User: What surface of the DNA repair protein RecO does this 75-residue minibinder cover?

Target: MLQKTKGIALKTTNYSESSIVAQIFTENLGLQSYLINGARKPKAKIHINMLQPLHLLDMVVYVKEGSNLQRIKEAHPAPALVQIPLDIKKSAVALFLNEILYKVLKHQHPDPQLFHFVFQSILWLDQTNLSIQNFHLCFLMKLSRFLGYLPSTTSQSKPFFDLMEGRFTDSLPAHSYALQEPHTSLFHSILSSSYENSADIAIKHNDRIYILQQIINFYKLHADNFGAVNSLEVLEEIFH

Starting binder: DERAEYERKKKLLVAFQFAKNNLDDPDEIFEDFQRGSRLFGLDYSDDELREIFEELRRNAGDSFSAMIRMLKHYR

Structure prediction before any mutation:
Amino acid sequence: MLQKTKGIALKTTNYSESSIVAQIFTENLGLQSYLINGARKPKAKIHINMLQPLHLLDMVVYVKEGSNLQRIKEAHPAPALVQIPLDIKKSAVALFLNEILYKVLKHQHPDPQLFHFVFQSILWLDQTNLSIQNFHLCFLMKLSRFLGYLPSTTSQSKPFFDLMEGRFTDSLPAHSYALQEPHTSLFHSILSSSYENSADIAIKHNDRIYILQQIINFYKLHADNFGAVNSLEVLEEIFH
Amino acid sequence: DERAEYERKKKLLVAFQFAKNNLDDPDEIFEDFQRGSRLFGLDYSDDELREIFEELRRNAGDSFSAMIRMLKHYR
């Protein structure tokens, strides 16, 4: 059965001398594995270069019920990424996004709204001329909504944030997973911002590192088997 | 001059990690590293990129700082 769907390429692996398996996050089918024959040939219909991490695709796919390995009829860039491959900061952020997405999307049901969010986030990263130093912080907090653990927000200023309960509090929690000022206010600003507004939030380098680490801890507390994030050091050094 | 060298080496490492993260075949990883390095505007020769790639590959898993130090003798 043929279906049209948009896709976001996450990872390729070797399958045989001439074939690869591509892990592609799709709008209508969730994360799917596609066997692609001949992807290394110069005249390939679907060349492996089209499937680089976070590449955006318009696809026509075969849907075989009960199969863990699907096939693609057609794929085209939609659109091609321009700035991410040319800008070291955008590339480092893309590496980080790719790692986070590969970790969290394995366990998700198909969700077109989550797909649209990720798709538009990648486009924004690729196209923006604003500062991206806080983009990944905003991305992680916006992503948490679709994963079911968006922090509770409040209009009242509260001095602490409980990472385990995911809420702002008046008292320091008894456990060690908490934010306090000045980081609570900075975190609230990130949580409340658009990508555009985040470019204007002044956060010192060391505070940004700390907040990012606490957001990763938040993910570790709420996501199953989240594990270590290998791209963190690169990301920290790029924005230094 | 030292800052410029550090920035060039950051580009090499990002290009390497991007290629290594996506692909399994060493020849394809090198080709993508080479392409990514050129897209970042690096002007190393093909022979130099091969040497850098093999050094990075042998030391993959070391910290960012350690990998940058391994590249000190390249301009």
């Amino acid at each position: 059965m043929l279906q049209k769907t948009k896709g976001i390429a996450l990872k390729t692996t070797n399958y045989s001398e001439s074939s690869i398996v591509a892990q592609i996050f799709t709008e209508n089918l969730g994360l799917q594995s596609y066997l692609i024959n001949g992807a290394r040939k110069p005249k390939a219909k679907i060349h492996i270069n089209m499937l680089q991490p976070l590449h955006l695709l318009d696809m026509v796919v075969y849907v075989k019920e009960g199969s863990n390995l699907q096939r693609i009829k057609e794929a085209h860039p939609a659109p091609a990424l321009v700035q991410i491959p040319l800008d070291i900061k955008k590339s480092a952020v893309a590496l980080f996004l790719n790692e986070i997405l590969y970790k969290v999307l394995k366990h998700q049901h198909p969700d077109p709204q989550l797909f649209h969010f990720v798709f538009q986030s990648i486009l924004w990263l690729d196209q923006t001329n604003l500062s991206i130093q806080n983009f990944h912080l905003c991305f992680l907090m916006k992503l948490s909504r679709f994963l079911g653990y968006l922090p509770s927000t409040t209009s009242q200023s509260k001095p602490f944030f409980d990472l385990m309960e995911g809420r702002f509090t008046d008292s320091l929690p008894a456990h060690s997973y908490a934010l306090q000022e000045p980081h609570t206010s900075l975190f609230h600003s990130i949580l409340s911002s658009s990508y555009e507004n985040s470019a204007d939030i002044a956060i010192k380098h060391n505070d940004r590192i700390y907040i990012l680490q606490q957001i990763i801890n938040f993910y570790k507390l709420h996501a199953d088997n989240f594990g270590a994030v290998n791209s963190l050091e690169v990301l920290e050094e790029i924005f230094h | 001059d030292e800052r410029a060298e550090y920035e060039r080496k950051k580009k090499l490492l990002v290009a390497f990690q991007f290629a290594k993260n996506n692909l399994d075949d060493p020849d394809e990883i090198f080709e993508d590293f080479q392409r990514g390095s050129r897209l970042f505007g690096l002007d190393y020769s093909d022979d130099e990129l091969r040497e850098i790639f093999e050094e990075l590959r042998r030391n993959a898993g070391d910290s960012f700082s350690a990998m940058i130090r391994m590249l000190k003798h390249y301009r």

Expert: It covers a largely nonpolar patch around RecO's I48, P53, I88, L95 and V234, bordered by the T12–N14 strand and the charged R40 and E237. All structures and binding outcomes here are computed, not measured. Each design is compared with the parent, the best so far.

User: Do K11Y and N22S give RecO a stronger partner?

Expert: No, a far weaker one is predicted. In the parent's first helix, K11 touches RecO's I88, while N22 hydrogen-bonds through the backbone to RecO's T12 and meets P53. The variant has no reliable placement, and neither substitution can be blamed alone.

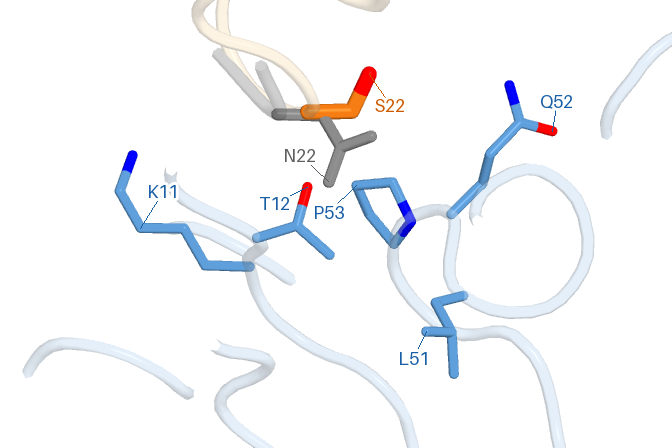
N22S near RecO's T12 and P53, with the old side chain gray, the new one orange and target residues blue. Here and below, any dashes link polar atoms that lie close in one sampled model; the text goes by what most predictions agree on, which may be fewer bonds.

User: Give me a call on F40Y: keep, cut or indifferent?

Expert: Cut; predicted binding worsens. The binder's F40, in helix 2, rests against RecO's L86, I88 and S91. Tyrosine adds a hydrogen bond to S91 but loses L86, suggesting that nonpolar contact matters more here.

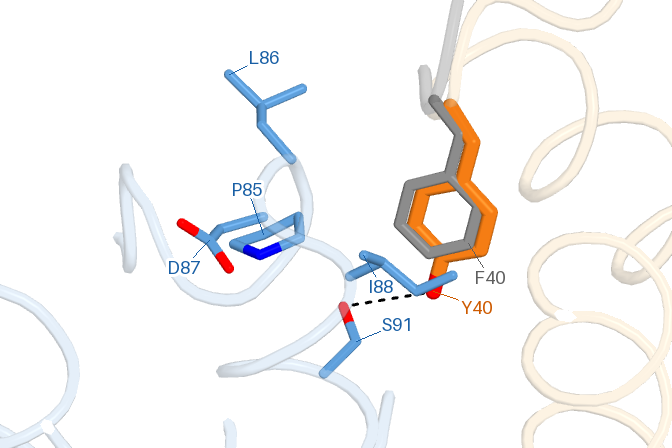
F40Y beside RecO's L86, I88 and S91.

User: Would L23G be a step backward?

Expert: Yes, modelled binding worsens. The binder's loop residue L23 leans on RecO's I48. Glycine removes that side chain and may loosen the loop, and the binding arrangement becomes uncertain.

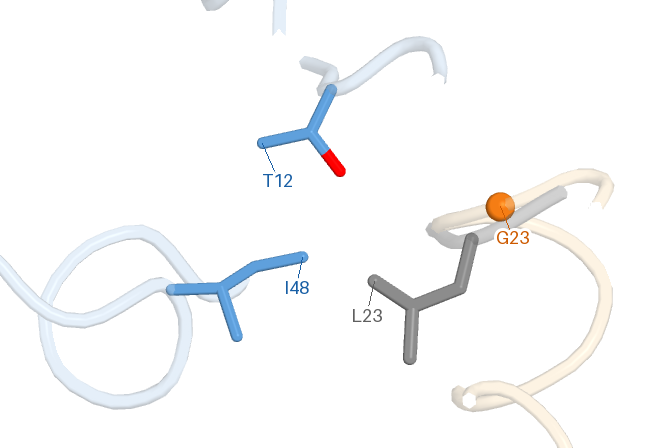
L23G with RecO's T12 and I48.

User: Report the expected outcome of N22F.

Expert: Likely much improved, making this the new parent. Phenylalanine keeps a backbone hydrogen bond to RecO's T12 and contact with P53, and also reaches I48, L51 and Q52. The ring probably buries nonpolar surface that asparagine leaves uncovered.

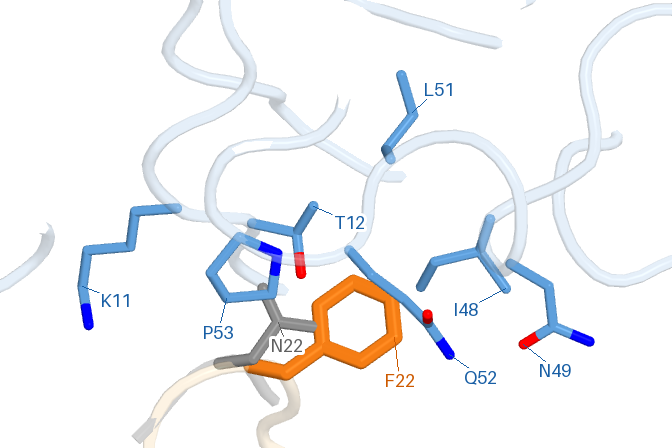
N22F among RecO's T12, I48, L51, Q52 and P53.

User: Could you check whether F18R with F64A makes a stronger partner?

Expert: Yes, a stronger one is predicted, and both carry forward. In helix 1, the binder's F18 touches RecO's P53, S91, A94 and L95; arginine instead hydrogen-bonds to S91 and the P85 backbone. In helix 4, alanine still meets RecO's E233, V234 and E237, but loses a backbone bond to E233. The binder's Y6 also gains a bond to RecO's H240. The new bonds may help, though neither substitution is tested alone.

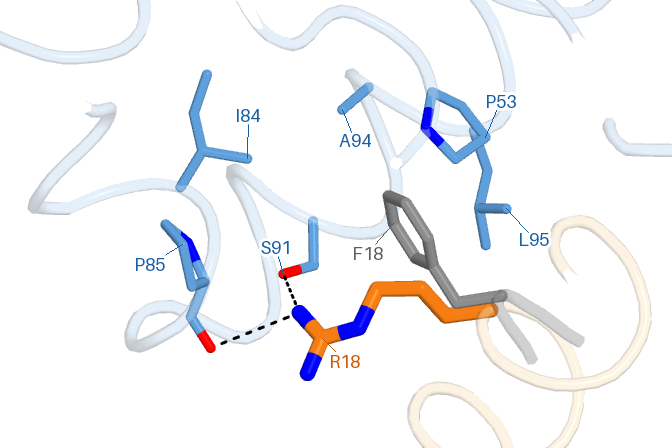
F18R with RecO's P53, P85, S91 and L95.

User: Keep, cut or indifferent on Q17K with E28Y?

Expert: Cut; predicted binding falls sharply. The parent's Q17, in helix 1, touches RecO's V234, and its E28, in helix 2, forms a salt bridge with RecO's R40. Tyrosine cannot supply that charge, but the variant has no dependable pose to show what happens.

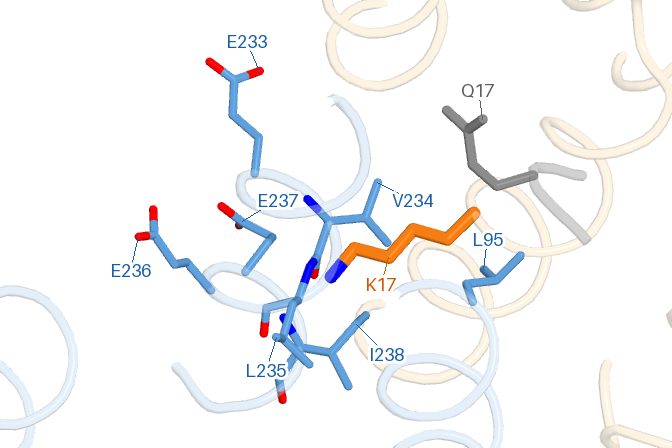
Q17K near RecO's L95 and V234, with the variant overlaid on the parent's pose.

User: Is K10E a step backward?

Expert: No, more like standing still in the prediction, so the parent stays. Either side chain at this helix 1 position touches RecO's I238. Glutamate brings a like charge near RecO's E237, and the binder's Y6 loses its bond to H240, apparently at little cost.

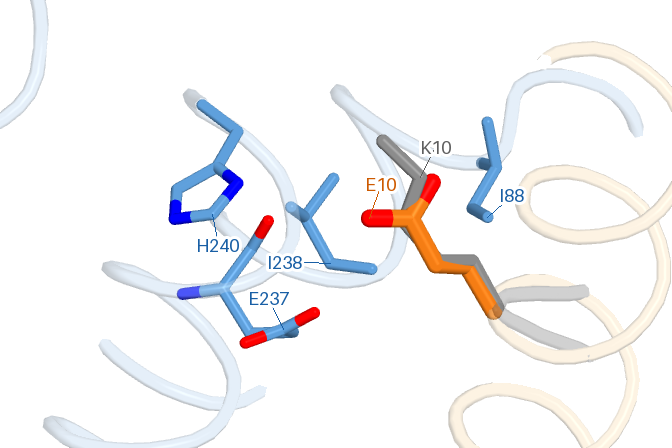
K10E beside RecO's E237, I238 and H240.

User: What is the expected outcome of L39I?

Expert: Likely comparable, so the binder keeps L39. Both residues reach from helix 2 to RecO's L86, and their similar size and nonpolar character plausibly make them interchangeable.

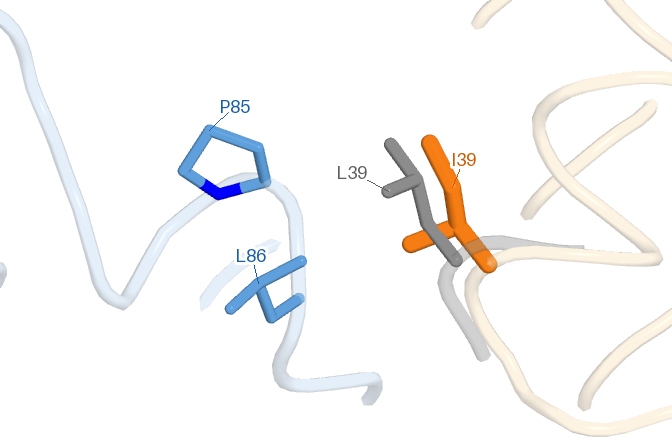
L39I next to RecO's P85 and L86.

User: Does F22H give RecO a stronger partner?

Expert: No, a weaker one is predicted. Histidine retains phenylalanine's contacts with RecO's I48, Q52 and P53, adds L51, and hydrogen-bonds to the I48 backbone. Since asparagine also trails phenylalanine, this site probably favors a nonpolar ring over polar groups.

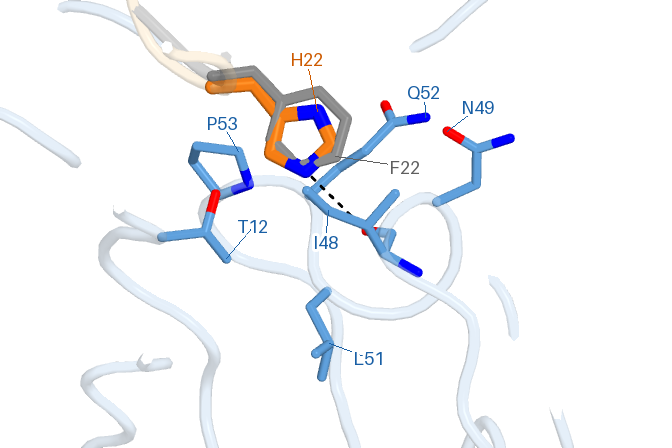
F22H among RecO's T12, I48, L51, Q52 and P53.

User: Your call on R18K with S63R?

Expert: Cut; modelled binding is far worse. The parent's R18 bonds to RecO's P85 and S91, while its loop residue S63 only grazes RecO's E233. The shorter lysine might miss those bonds, or the added arginine might crowd the interface. With no trustworthy pose, the cause stays open.

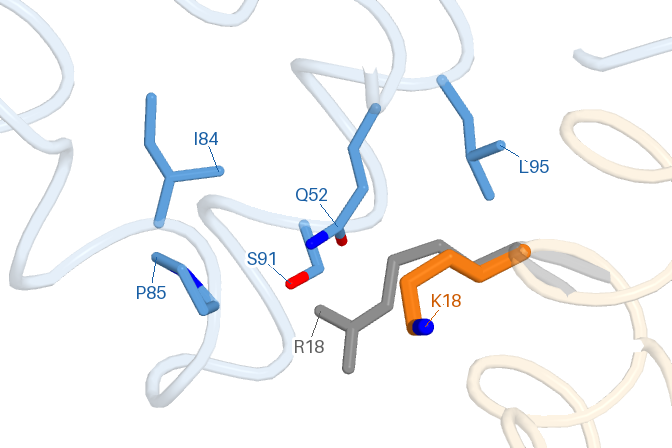
R18K near RecO's P85 and S91, with the variant superimposed on the parent's pose.

User: Would Y6N with A64L set the binder back?

Expert: Yes, predicted binding worsens. The binder's Y6, in helix 1, hydrogen-bonds to RecO's E237 and H240, whereas asparagine makes no lasting contact. Leucine touches the same RecO residues as alanine: E233, V234 and E237. Losing tyrosine's reach is a plausible cause, though not an isolated one.

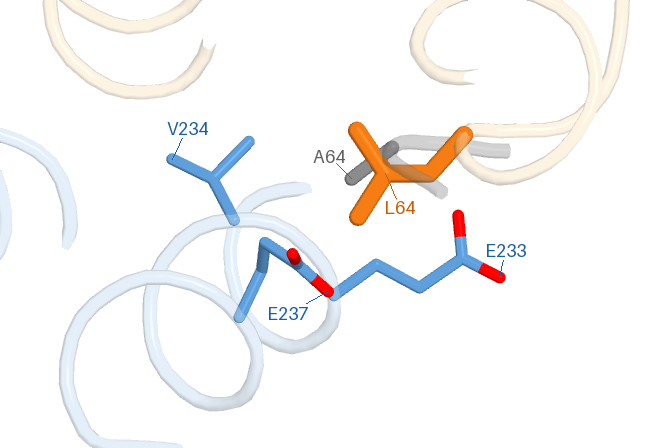
A64L against RecO's E233, V234 and E237.

User: Report the expected outcome of Q17K alone.

Expert: Likely comparable, and the parent stands. Lysine touches RecO's V234 as glutamine does. The earlier drop therefore points to E28Y, alone or in combination with Q17K.

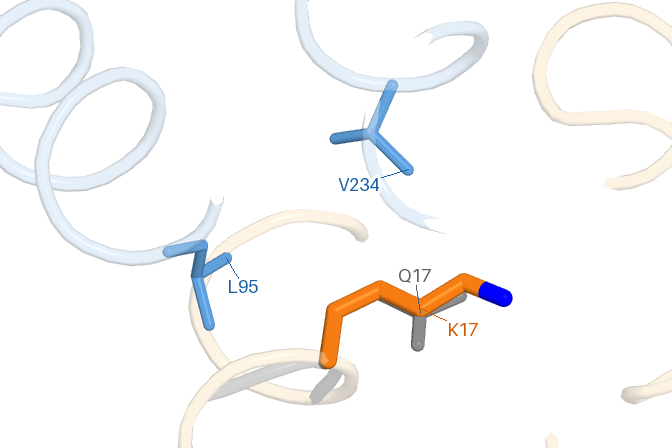
Q17K beside RecO's L95 and V234.

User: Could you check whether N21I with D24L makes a stronger partner?

Expert: No, a much weaker one is expected. The parent's N21, in helix 1, touches RecO's L95 and hydrogen-bonds to N98, while its loop residue D24 bonds to RecO's N14 backbone. Neither new side chain can form such bonds, which may explain why no convincing complex emerges, but their effects cannot be separated.

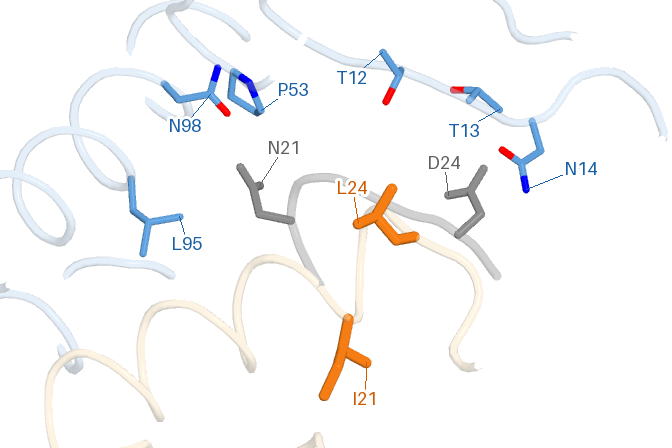
D24L and N21I near RecO's N14, L95 and N98, with the variant laid over the parent's pose.

User: Keep, cut or indifferent on V14Y?

Expert: Cut; predicted binding worsens greatly. The binder's V14, in helix 1, sits against RecO's I88 and I238. Tyrosine also reaches A92, L95 and V234 and hydrogen-bonds to S91, but the binder's R18 loses its bonds to RecO's P85 and S91. The bulky ring seems to disrupt its neighbor's interactions.

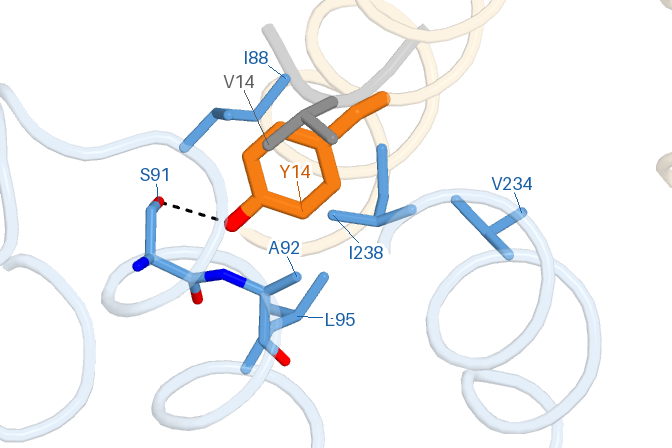
V14Y among RecO's I88, S91, A92, L95, V234 and I238.

User: Would D24M with D25Y be a step backward?

Expert: Yes, a large one in the prediction. In the binder's loop, methionine touches RecO's T13 and N14 but lacks D24's bond to the N14 backbone. Tyrosine lies against RecO's R40, which D25 only brushes. Both designs replacing D24 fare badly, hinting that its bond matters, although each carries a second substitution.

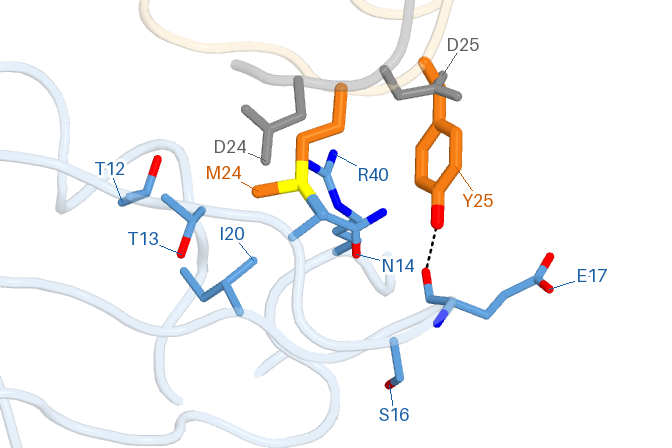
D24M and D25Y beside RecO's T13, N14 and R40.

User: Which design is best overall, and what does RecO want from a binder?

Expert: The best combines N22F, F18R and F64A. It is predicted to bind far better than the start, with a confidently modelled interface.

Final binder: DERAEYERKKKLLVAFQRAKNFLDDPDEIFEDFQRGSRLFGLDYSDDELREIFEELRRNAGDSASAMIRMLKHYR

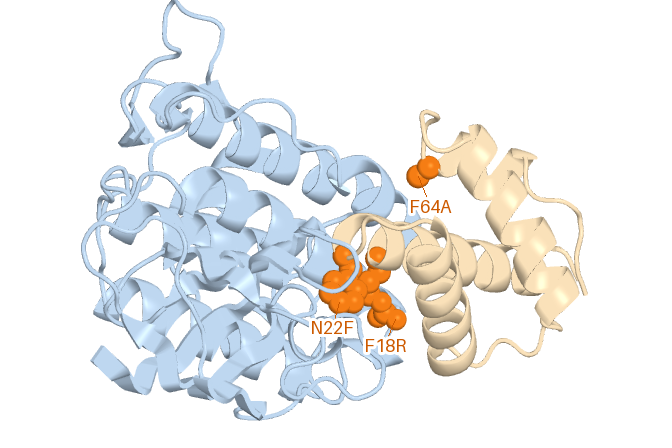
The final complex, with RecO pale blue, the binder pale orange and side chains that differ from the start as orange spheres.

The predictions favor nonpolar binder side chains at the main contacts: F22 against RecO's I48 and P53, L23 against I48, a compact V14 against I88 and I238, and F40 against L86 and I88.

Around these, they favor keeping the binder's polar links, though the evidence comes largely from paired substitutions: R18 to RecO's P85 and S91, Y6 to E237 and H240, N21 to N98, D24 to N14, and E28 to R40. Binder positions 10, 17 and 39 tolerate the alternatives tried.

They argue against a polar residue at binder position 22, glycine at 23, and tyrosine at 14 or 40. Here an extra hydrogen bond or a wider footprint does not by itself improve predicted binding.